A nanobody against a fungal ribosomal protein/NADH dehydrogenase domain-containing protein

The binder covers a surface of this fungal ribosomal protein/NADH dehydrogenase domain-containing protein where a helix lies beside beta strands and their connecting loops. Aromatic and aliphatic side chains are mixed there with charges of both signs. All structures and effects on binding described here are calculated, and none has been observed in an experiment.

Target sequence, possibly a single domain of the protein: MASALRKALPAAVREIRILACQTSEQSAGARNFIQKAYLDVKKANPDLPIMFREAQGTPARAFVRLERGVERQVSLSGAADSAEVEKRIASILPS

Starting nanobody (VHH), 113 residues: QVQLQESGGGLVQPGGSLRLSCAASGTIISKIVIGWYRQAPGKERELVASIFSYDLTNYAESVEGRFTISRDNVKNTLYLQMNSLKPEDTAMYYCRDDDTGSWGQGTQVTVSS

In silico complex, binder last:
């Protein structure tokens, strides 16, 4: 089954921002997403900024910015791999 | 105002190597997602490789093992080392600041058989 994120995302999605720690186990899934999925997600969504920011000592988290100033967030802390991260981010996308 | 200037393209035989450079200003490349894209004649622009704030990288399957993305944070310059070049790698190569969407002007790579 194709990943929930490795396709054209709804036009309302304006930005995805991921906070993750370089070394912590709780951020391992977020780092795995970067290594395994980023290229495919970006290929499907070339004009969507997908930002990655270091957050040493802070639990991993994703933010999705939508139209009209709306922002949603979801914890990525403890996600084992990219598949789980992708599922969590997809859970906060508009239908 | 991000400015990106590519260099290092050229004509090379199959199996050869080239090193592309992208000098950046108006951004700090160690803090953003920055990468290389390419566009062959008649094809869509495709992402080749990306590098992230703490040196995580991602590569297109077609170039993995042959290309290496890197950067020099002191010179604020992004690189693409291209080895074992194939005719299929012939394209205009662009660097892009993926956080802002800013593009460079491109540098042509031609691999002739």
């Amino acid at each position: 089954m194709a990943s929930a994120l490795r396709k054209a995302l709804p036009a309302a999605v304006r930005e995805i921002r991921i906070l993750a720690c370089q070394t912590s186990e709780q951020s391992a899934g977020a780092r795995n997403f970067i290594q395994k999925a980023y290229l495919d997600v970006k290929k499907a969504n070339p004009d969507l900024p997908i930002m990655f920011r270091e957050a040493q000592g802070t639990p991993a988290r994703a933010f999705v910015r939508l139209e009209r100033g709306v922002e949603r967030q979801v914890s990525l802390s403890g996600a084992a791999d990219s598949a789980e991260v992708e599922k969590r981010i997809a859970s906060i996308l508009p239908s | 105002q991000v400015q990106l200037q590519e260099s290092g393209g050229g004509l090379v035989q199959p199996g050869g190597s080239l090193r592309l450079s992208c000098a950046a200003s108006g951004t700090i490349i160690s803090k953003i997602v920055i990468g290389w894209y390419r566009q062959a004649p008649g094809k869509e622009r495709e992402l080749v490789a990306s590098i992230f704030s703490y040196d995580l990288t991602n590569y297109a399957e077609s170039v993995e093992g042959r290309f290496t993305i890197s950067r020099d944070n002191v010179k604020n310059t992004l690189y693409l080392q291209m080895n074992s070049l194939k005719p299929e790698d012939t394209a205009m190569y662009y660097c892009r600041d993926d956080d802002t969407g800013s593009w460079g002007q491109g540098t042509q790579v031609t691999v002739s058989s």

Numbering runs sequentially along each chain and follows no antibody scheme. The target's helix presents Arg31, Ile34, Gln35, Tyr38, Leu39 and Lys42. A loop carrying Pro46, Asp47 and Pro49 leads into a strand running from Ile50 to Glu54, and Ala20, Cys21 and Gln22 lie nearby. The starting binder meets the helix and strand with CDR2, helped by Val33 of CDR1 and framework Leu47, while CDR3 reaches the end of the helix, the loop and the strand. Each design is a single mutation of the running best and is compared with it.

Design 1. The mutation p.Arg96Glu reverses a charge in CDR3. The binder's Arg96 forms a salt bridge with target Asp47 and a hydrogen bond to the backbone of Pro46, although it also sits near the like charge of Lys42. The change is predicted to diminish binding greatly, and the starting sequence remains the running best. No reliable pose emerges. Glutamate might have suited Lys42, but it probably repels Asp47 and cannot donate a hydrogen bond to a backbone carbonyl.

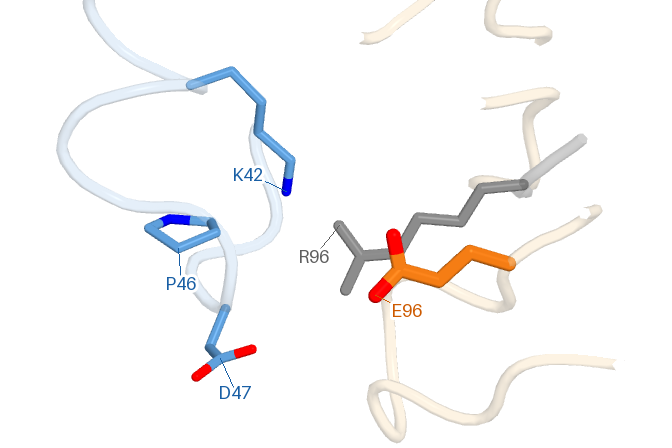
The p.Arg96Glu site near target Lys42, Pro46 and Asp47, with the old side chain in gray, the new one in orange and the target's residues in blue. Each close-up shows one of several predicted models, with close polar atoms joined by dashes; the text goes by what most predictions agree on, which may be fewer bonds.

Design 2. Also in CDR3, p.Asp99Gly removes a side chain that rests against target Met51 and pairs with Arg53. This is computed to be unfavorable and is not kept. The binder's placement becomes uncertain, so new contacts cannot be described. Losing the salt bridge and packing is a likely cause, and glycine may also loosen the loop.

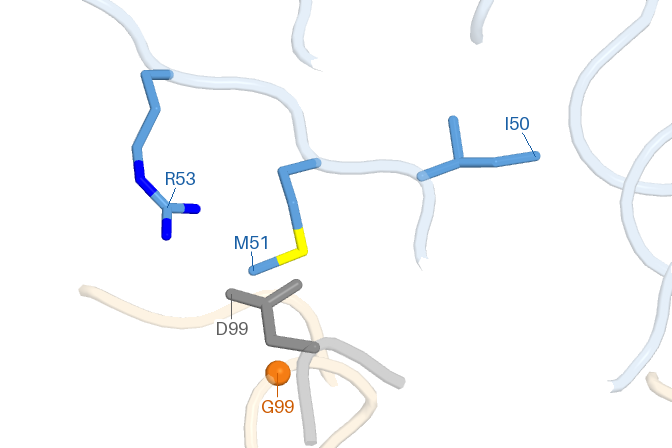
The p.Asp99Gly site with target Ile50, Met51 and Arg53.

Design 3. With p.Arg96Phe, an aromatic ring replaces the binder arginine that engages target Pro46 and Asp47. The mutation is predicted to be strongly deleterious and is discarded. Again the model settles on no dependable arrangement. Phenylalanine keeps the bulk and ends any repulsion from Lys42, but offers neither positive charge nor hydrogen bond donors, which suggests that this loop needs a polar partner.

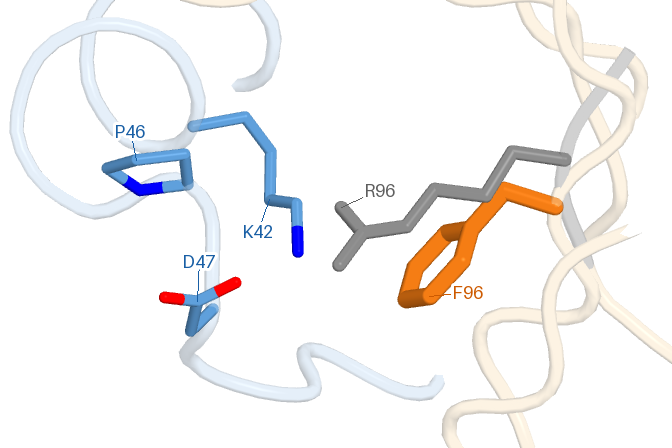
Target Lys42, Pro46 and Asp47 around p.Arg96Phe.

Design 4. In CDR2, p.Tyr54Phe takes the hydroxyl off a ring that lies against target Gln22, Phe52 and Glu54. It is predicted to boost binding, and this design becomes the running best. The new ring keeps those neighbors and also reaches target Cys21 and Arg31, while binder Leu56 loses contact with target Phe52. The hydroxyl had no evident hydrogen bond partner, so removing it may let the ring settle closer without the cost of burying a polar group.

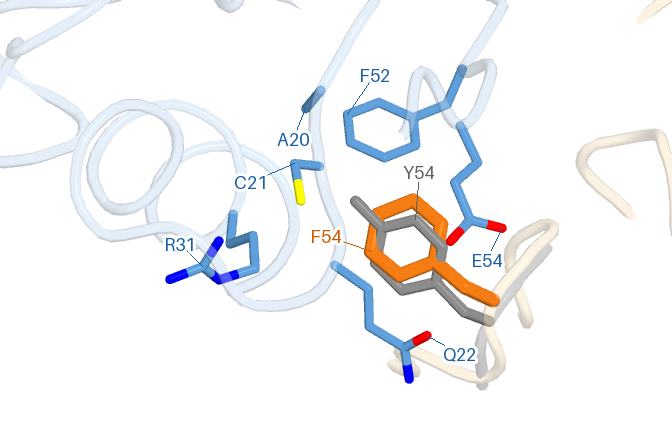
The p.Tyr54Phe site among target Ala20, Cys21, Gln22, Arg31, Phe52 and Glu54.

Design 5. The mutation p.Ile29Val shortens a CDR1 side chain that has no persistent contact with the target. Its effect is predicted to be neutral, so the running best keeps isoleucine. Valine likewise stays clear of the target. Binder Val33 picks up a contact with target Phe52, but a conservative change outside the interface seems to matter little.

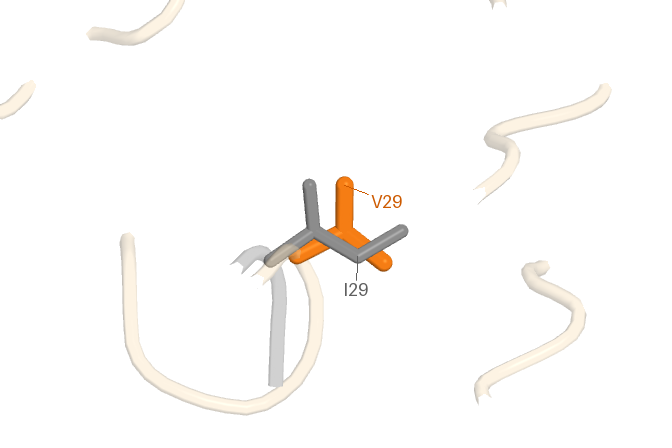
The p.Ile29Val site, with no target residue close enough to be drawn.

Design 6. The binder's Asp98, in CDR3, hydrogen bonds to target Tyr38 and lies against Lys42; p.Asp98Val makes it nonpolar. The result is computed to be highly unfavorable, and aspartate stays. Valine only grazes those residues, and the return of binder Leu56 to target Phe52 does not compensate. A branched hydrocarbon is probably a poor partner for a tyrosine hydroxyl and a lysine amine.

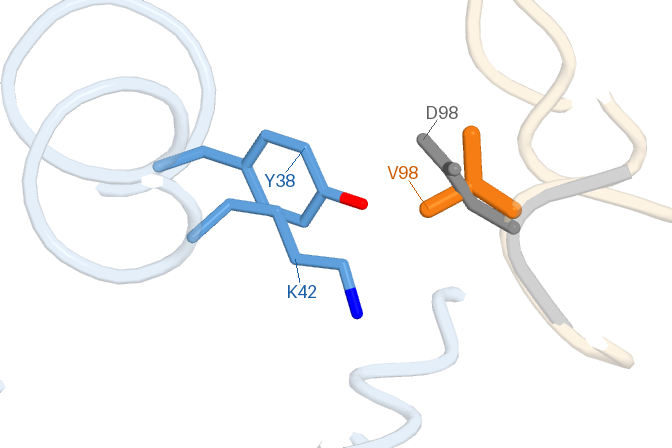
Target Tyr38 and Lys42 beside p.Asp98Val.

Design 7. The mutation p.Phe52Tyr adds a hydroxyl to the CDR2 ring that sits among target Ile34, Tyr38 and the target's own Phe52. Binding is predicted to diminish sharply, and the running best is unchanged. The complex has no trustworthy pose. The original ring occupies a hydrophobic patch between helix and strand, where a hydroxyl may find neither room nor a partner.

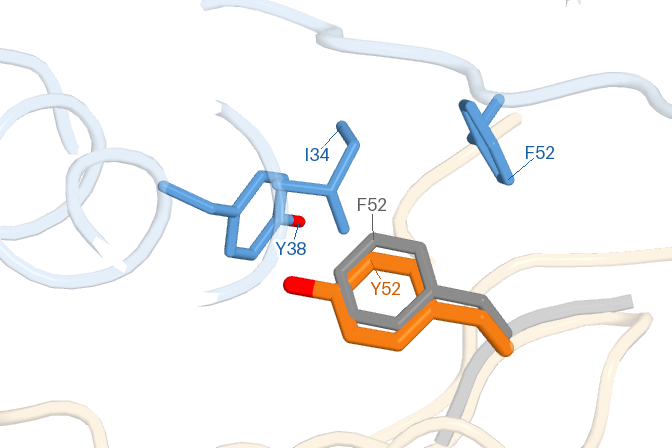
The p.Phe52Tyr site with target Ile34, Tyr38 and Phe52.

Design 8. Next door in CDR2, p.Ser53Ala alters a residue that only brushes target Phe52, Arg53 and Glu54. This is predicted to be beneficial, and Ala53 joins Phe54 in the running best. The alanine packs against target Phe52, binder Leu56 regains that ring, and binder Val33 reaches target Met51. A methyl group plausibly suits the aromatic surface better than a hydroxyl does, letting the surrounding residues close in.

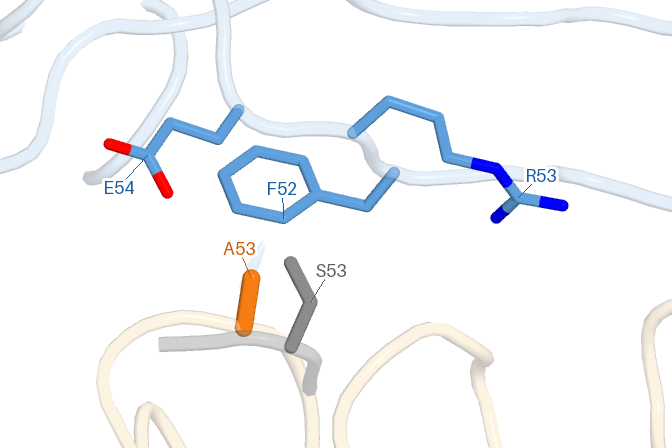
Target Phe52, Arg53 and Glu54 near p.Ser53Ala.

Design 9. The mutation p.Arg96Met puts a long, flexible, uncharged side chain in place of the binder arginine bonded to target Pro46 and Asp47. It is computed to be very unfavorable and is dropped. Methionine makes only glancing contact with target Lys42 and Pro46. Binder Asp98 gains a salt bridge to Lys42 and a hydrogen bond to the backbone of target Ile50, yet these do not make up the loss. Taken with glutamate and phenylalanine, this points to arginine's charge and hydrogen bonding as the important features.

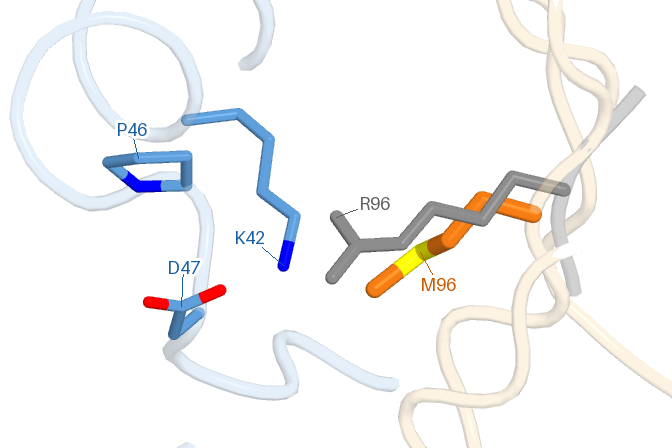
The p.Arg96Met site with target Lys42, Pro46 and Asp47.

Design 10. Now p.Phe52Tyr is made in the running best that carries Ala53, again changing the binder ring surrounded by target Ile34, Tyr38 and Phe52. The mutation is predicted to be severely deleterious and is not adopted. As before, no pose can be assigned with confidence. The neighboring alanine apparently does nothing to accommodate the hydroxyl.

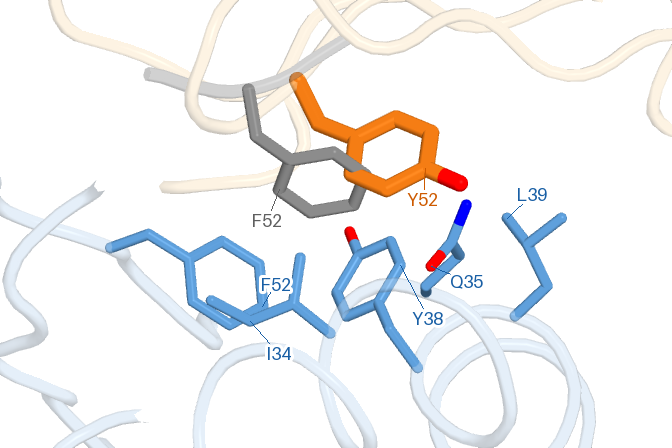
Target Ile34, Gln35, Tyr38, Leu39 and Phe52 around p.Phe52Tyr.

Design 11. In CDR3, p.Gly101Leu adds a side chain where the binder makes no lasting contact with the target. The addition is predicted to boost binding, and the running best now carries Ala53, Phe54 and Leu101. Leucine lies against target Asp47 and Pro49, while binder Asp98 trades its hydrogen bond to target Tyr38 for a salt bridge with Lys42. Covering the nonpolar proline ring probably helps, and the altered pairing of Asp98 may contribute too.

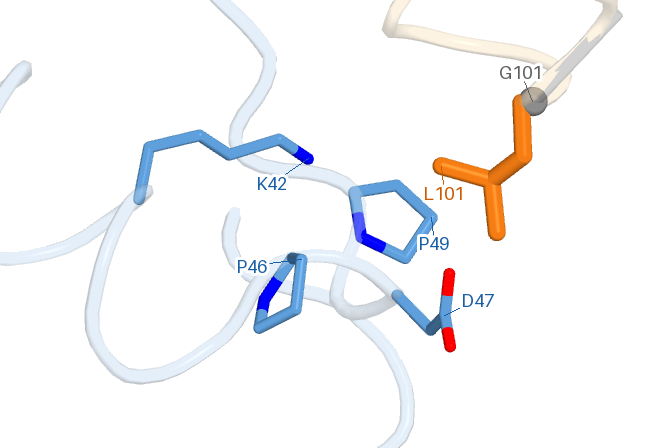
The p.Gly101Leu site beside target Lys42, Pro46, Asp47 and Pro49.

Design 12. The mutation p.Leu101Met exchanges the binder leucine on target Asp47 and Pro49 for an unbranched side chain. This is computed to be unfavorable, so leucine is retained. Methionine touches the same residues, but the salt bridge from binder Asp98 to target Lys42 disappears. The more flexible side chain may hold CDR3 less firmly in position.

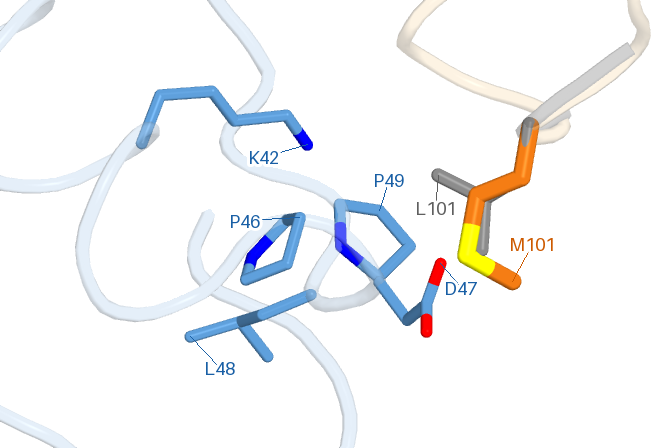
Target Lys42, Pro46, Asp47, Leu48 and Pro49 near p.Leu101Met.

Design 13. With p.Asp99Thr, a small, neutral, polar residue replaces the binder aspartate that contacts target Met51 and Arg53. It is predicted to diminish binding markedly and is set aside. Threonine still touches Met51 but cannot form the salt bridge. Binder Val33 leaves target Met51, Ala53 leaves target Phe52, and Asp98 switches from target Lys42 back to Tyr38. The pairing with Arg53 may therefore help to seat the binder along the whole strand.

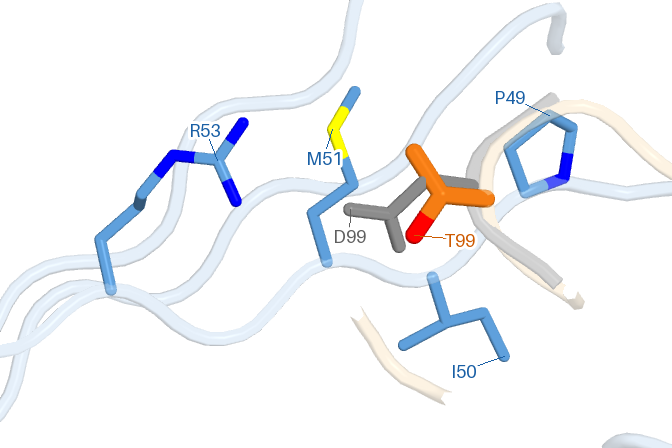
The p.Asp99Thr site with target Pro49, Ile50, Met51 and Arg53.

Design 14. At the same position, p.Asp99Ile presents a hydrophobic side chain where aspartate meets target Met51 and Arg53. The prediction is that it is strongly deleterious, and Asp99 stays. Isoleucine keeps the Met51 contact without the salt bridge. Binder Ser50 and Leu56 gain contacts with target Tyr38 and Gln35, respectively, and Asp98 again trades Lys42 for Tyr38, while binder Val33 and Leu101 let go of target Met51 and Pro49. Lost charge is the likely problem. Isoleucine and threonine both branch next to the backbone, which might explain their larger penalties than glycine's, though glycine was tried in a different background.

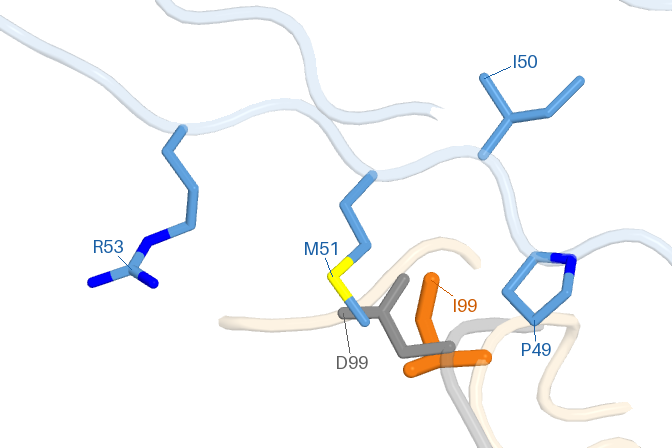
Target Pro49, Ile50, Met51 and Arg53 around p.Asp99Ile.

Design 15. The mutation p.Phe52Tyr is made with Leu101 present, on the binder ring that contacts target Ile34, Tyr38 and Phe52. Once more it is computed to be highly unfavorable, and phenylalanine is kept. This time there is a pose to inspect: tyrosine touches the same residues, but binder Val33 parts from target Met51 and Leu56 from target Phe52. The hydroxyl seems to disturb the surrounding packing even when the ring stays in the patch.

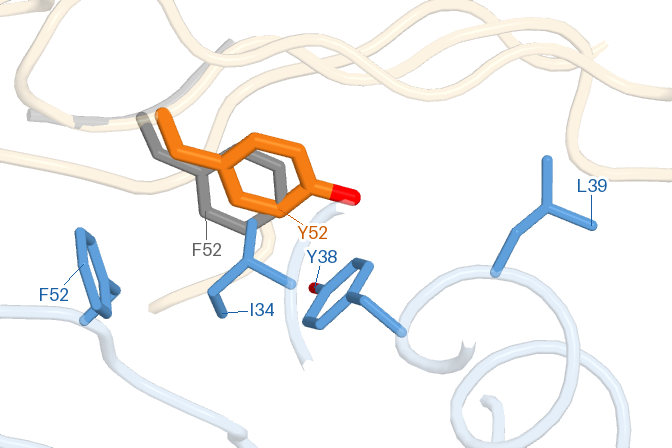
The p.Phe52Tyr site among target Ile34, Tyr38, Leu39 and Phe52.

Design 16. The mutation p.Asp98Glu lengthens the binder side chain that lies against target Lys42 and forms a salt bridge with it. It is predicted to be neutral, and the running best keeps aspartate. Glutamate preserves both the packing and the salt bridge. Set beside the valine result, this suggests that the carboxylate matters more than its reach, perhaps because the flexible lysine can adjust.

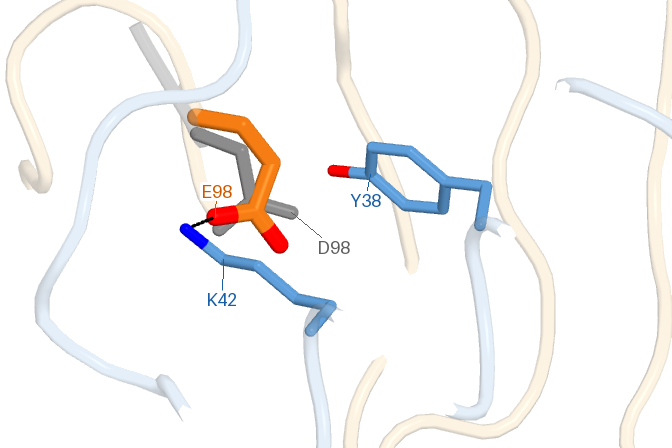
Target Tyr38 and Lys42 next to p.Asp98Glu.

Design 17. With p.Phe52Gly, the binder ring between target Ile34, Tyr38 and Phe52 is removed altogether. Binding is predicted to diminish greatly, and the mutation is rejected. Glycine makes no stable contact, binder Phe54 and Leu56 both come away from target Phe52, and Val33 loses target Met51. Binder Asp98 regains its hydrogen bond to Tyr38, to little apparent avail. The ring probably organizes a hydrophobic cluster that tolerates neither a cavity nor an added hydroxyl.

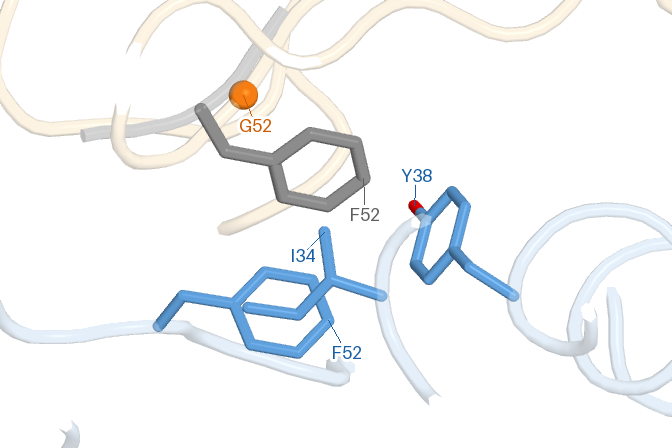
The p.Phe52Gly site with target Ile34, Tyr38 and Phe52.

Design 18. The mutation p.Ala53Trp places a large aromatic group where the binder's methyl touches target Phe52. It is predicted to be deleterious, so alanine remains. Tryptophan contacts target Ala20, Phe52 and Glu54, but binder Phe54 loses target Ala20 and Cys21, and Val33 loses target Met51. The indole seems to win its contacts by displacing a well-placed neighbor.

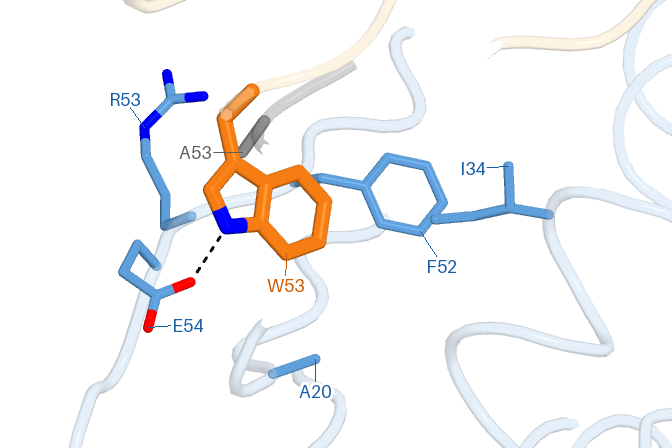
Target Ala20, Ile34, Phe52, Arg53 and Glu54 around p.Ala53Trp.

Design 19. The mutation p.Asp99Glu extends the binder's acidic side chain at target Met51 and Arg53 by a methylene. This is computed to be unfavorable and is not carried forward. Glutamate keeps both the packing and the salt bridge, but binder Asp98 gives up its salt bridge with target Lys42 for a hydrogen bond to Tyr38. Charge alone appears insufficient here, since the extra length may shift CDR3.

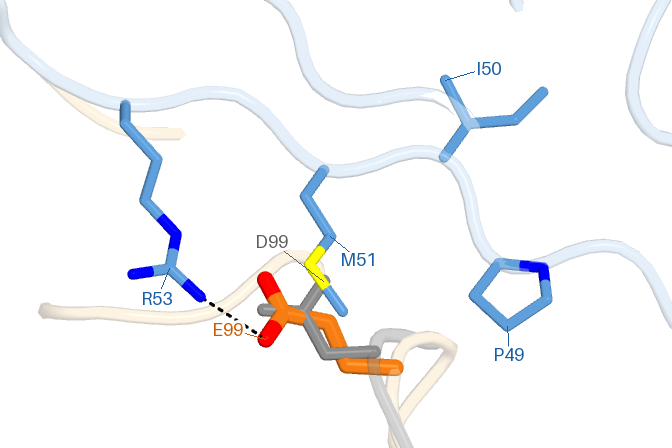
The p.Asp99Glu site beside target Pro49, Ile50, Met51 and Arg53.

The best design overall is design 11, which combines p.Ser53Ala, p.Tyr54Phe and p.Gly101Leu. It is predicted to bind far better than the starting nanobody, and its interface is modelled with confidence.

Final sequence: QVQLQESGGGLVQPGGSLRLSCAASGTIISKIVIGWYRQAPGKERELVASIFAFDLTNYAESVEGRFTISRDNVKNTLYLQMNSLKPEDTAMYYCRDDDTLSWGQGTQVTVSS

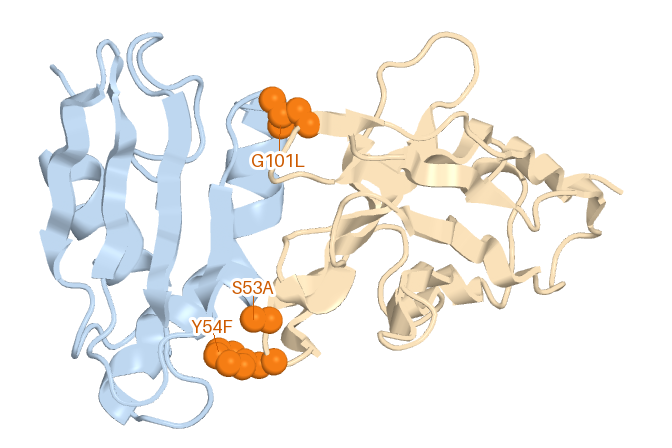
The whole final complex, with the target in pale blue, the binder in pale orange and the side chains that differ from the start as orange spheres.

For this target, the predictions favor a closely fitted hydrophobic CDR2. Binder Phe52 fills the patch formed by target Ile34, Tyr38 and Phe52. Position 53 does best with a small nonpolar side chain against target Phe52, leaving room for a phenylalanine at 54 to cover target Ala20, Cys21, Gln22, Phe52 and Glu54. Binder Val33, Leu47 and Leu56 add packing, Lys31 makes a backbone hydrogen bond with target Arg53, and Asn58 bonds to the backbone of target Ile34, though none of these supporting positions was varied.

In CDR3, the predictions favor matched charges: arginine at 96 for target Asp47 and the Pro46 backbone, aspartate or glutamate at 98 for target Lys42, and specifically aspartate at 99 for target Arg53. Leucine at 101 extends the interface over target Pro49 and is preferred to glycine or methionine. The predictions weigh against hydroxyl-bearing side chains at binder positions 52 to 54, emptying position 52, crowding position 53, and removing any of these CDR3 charges.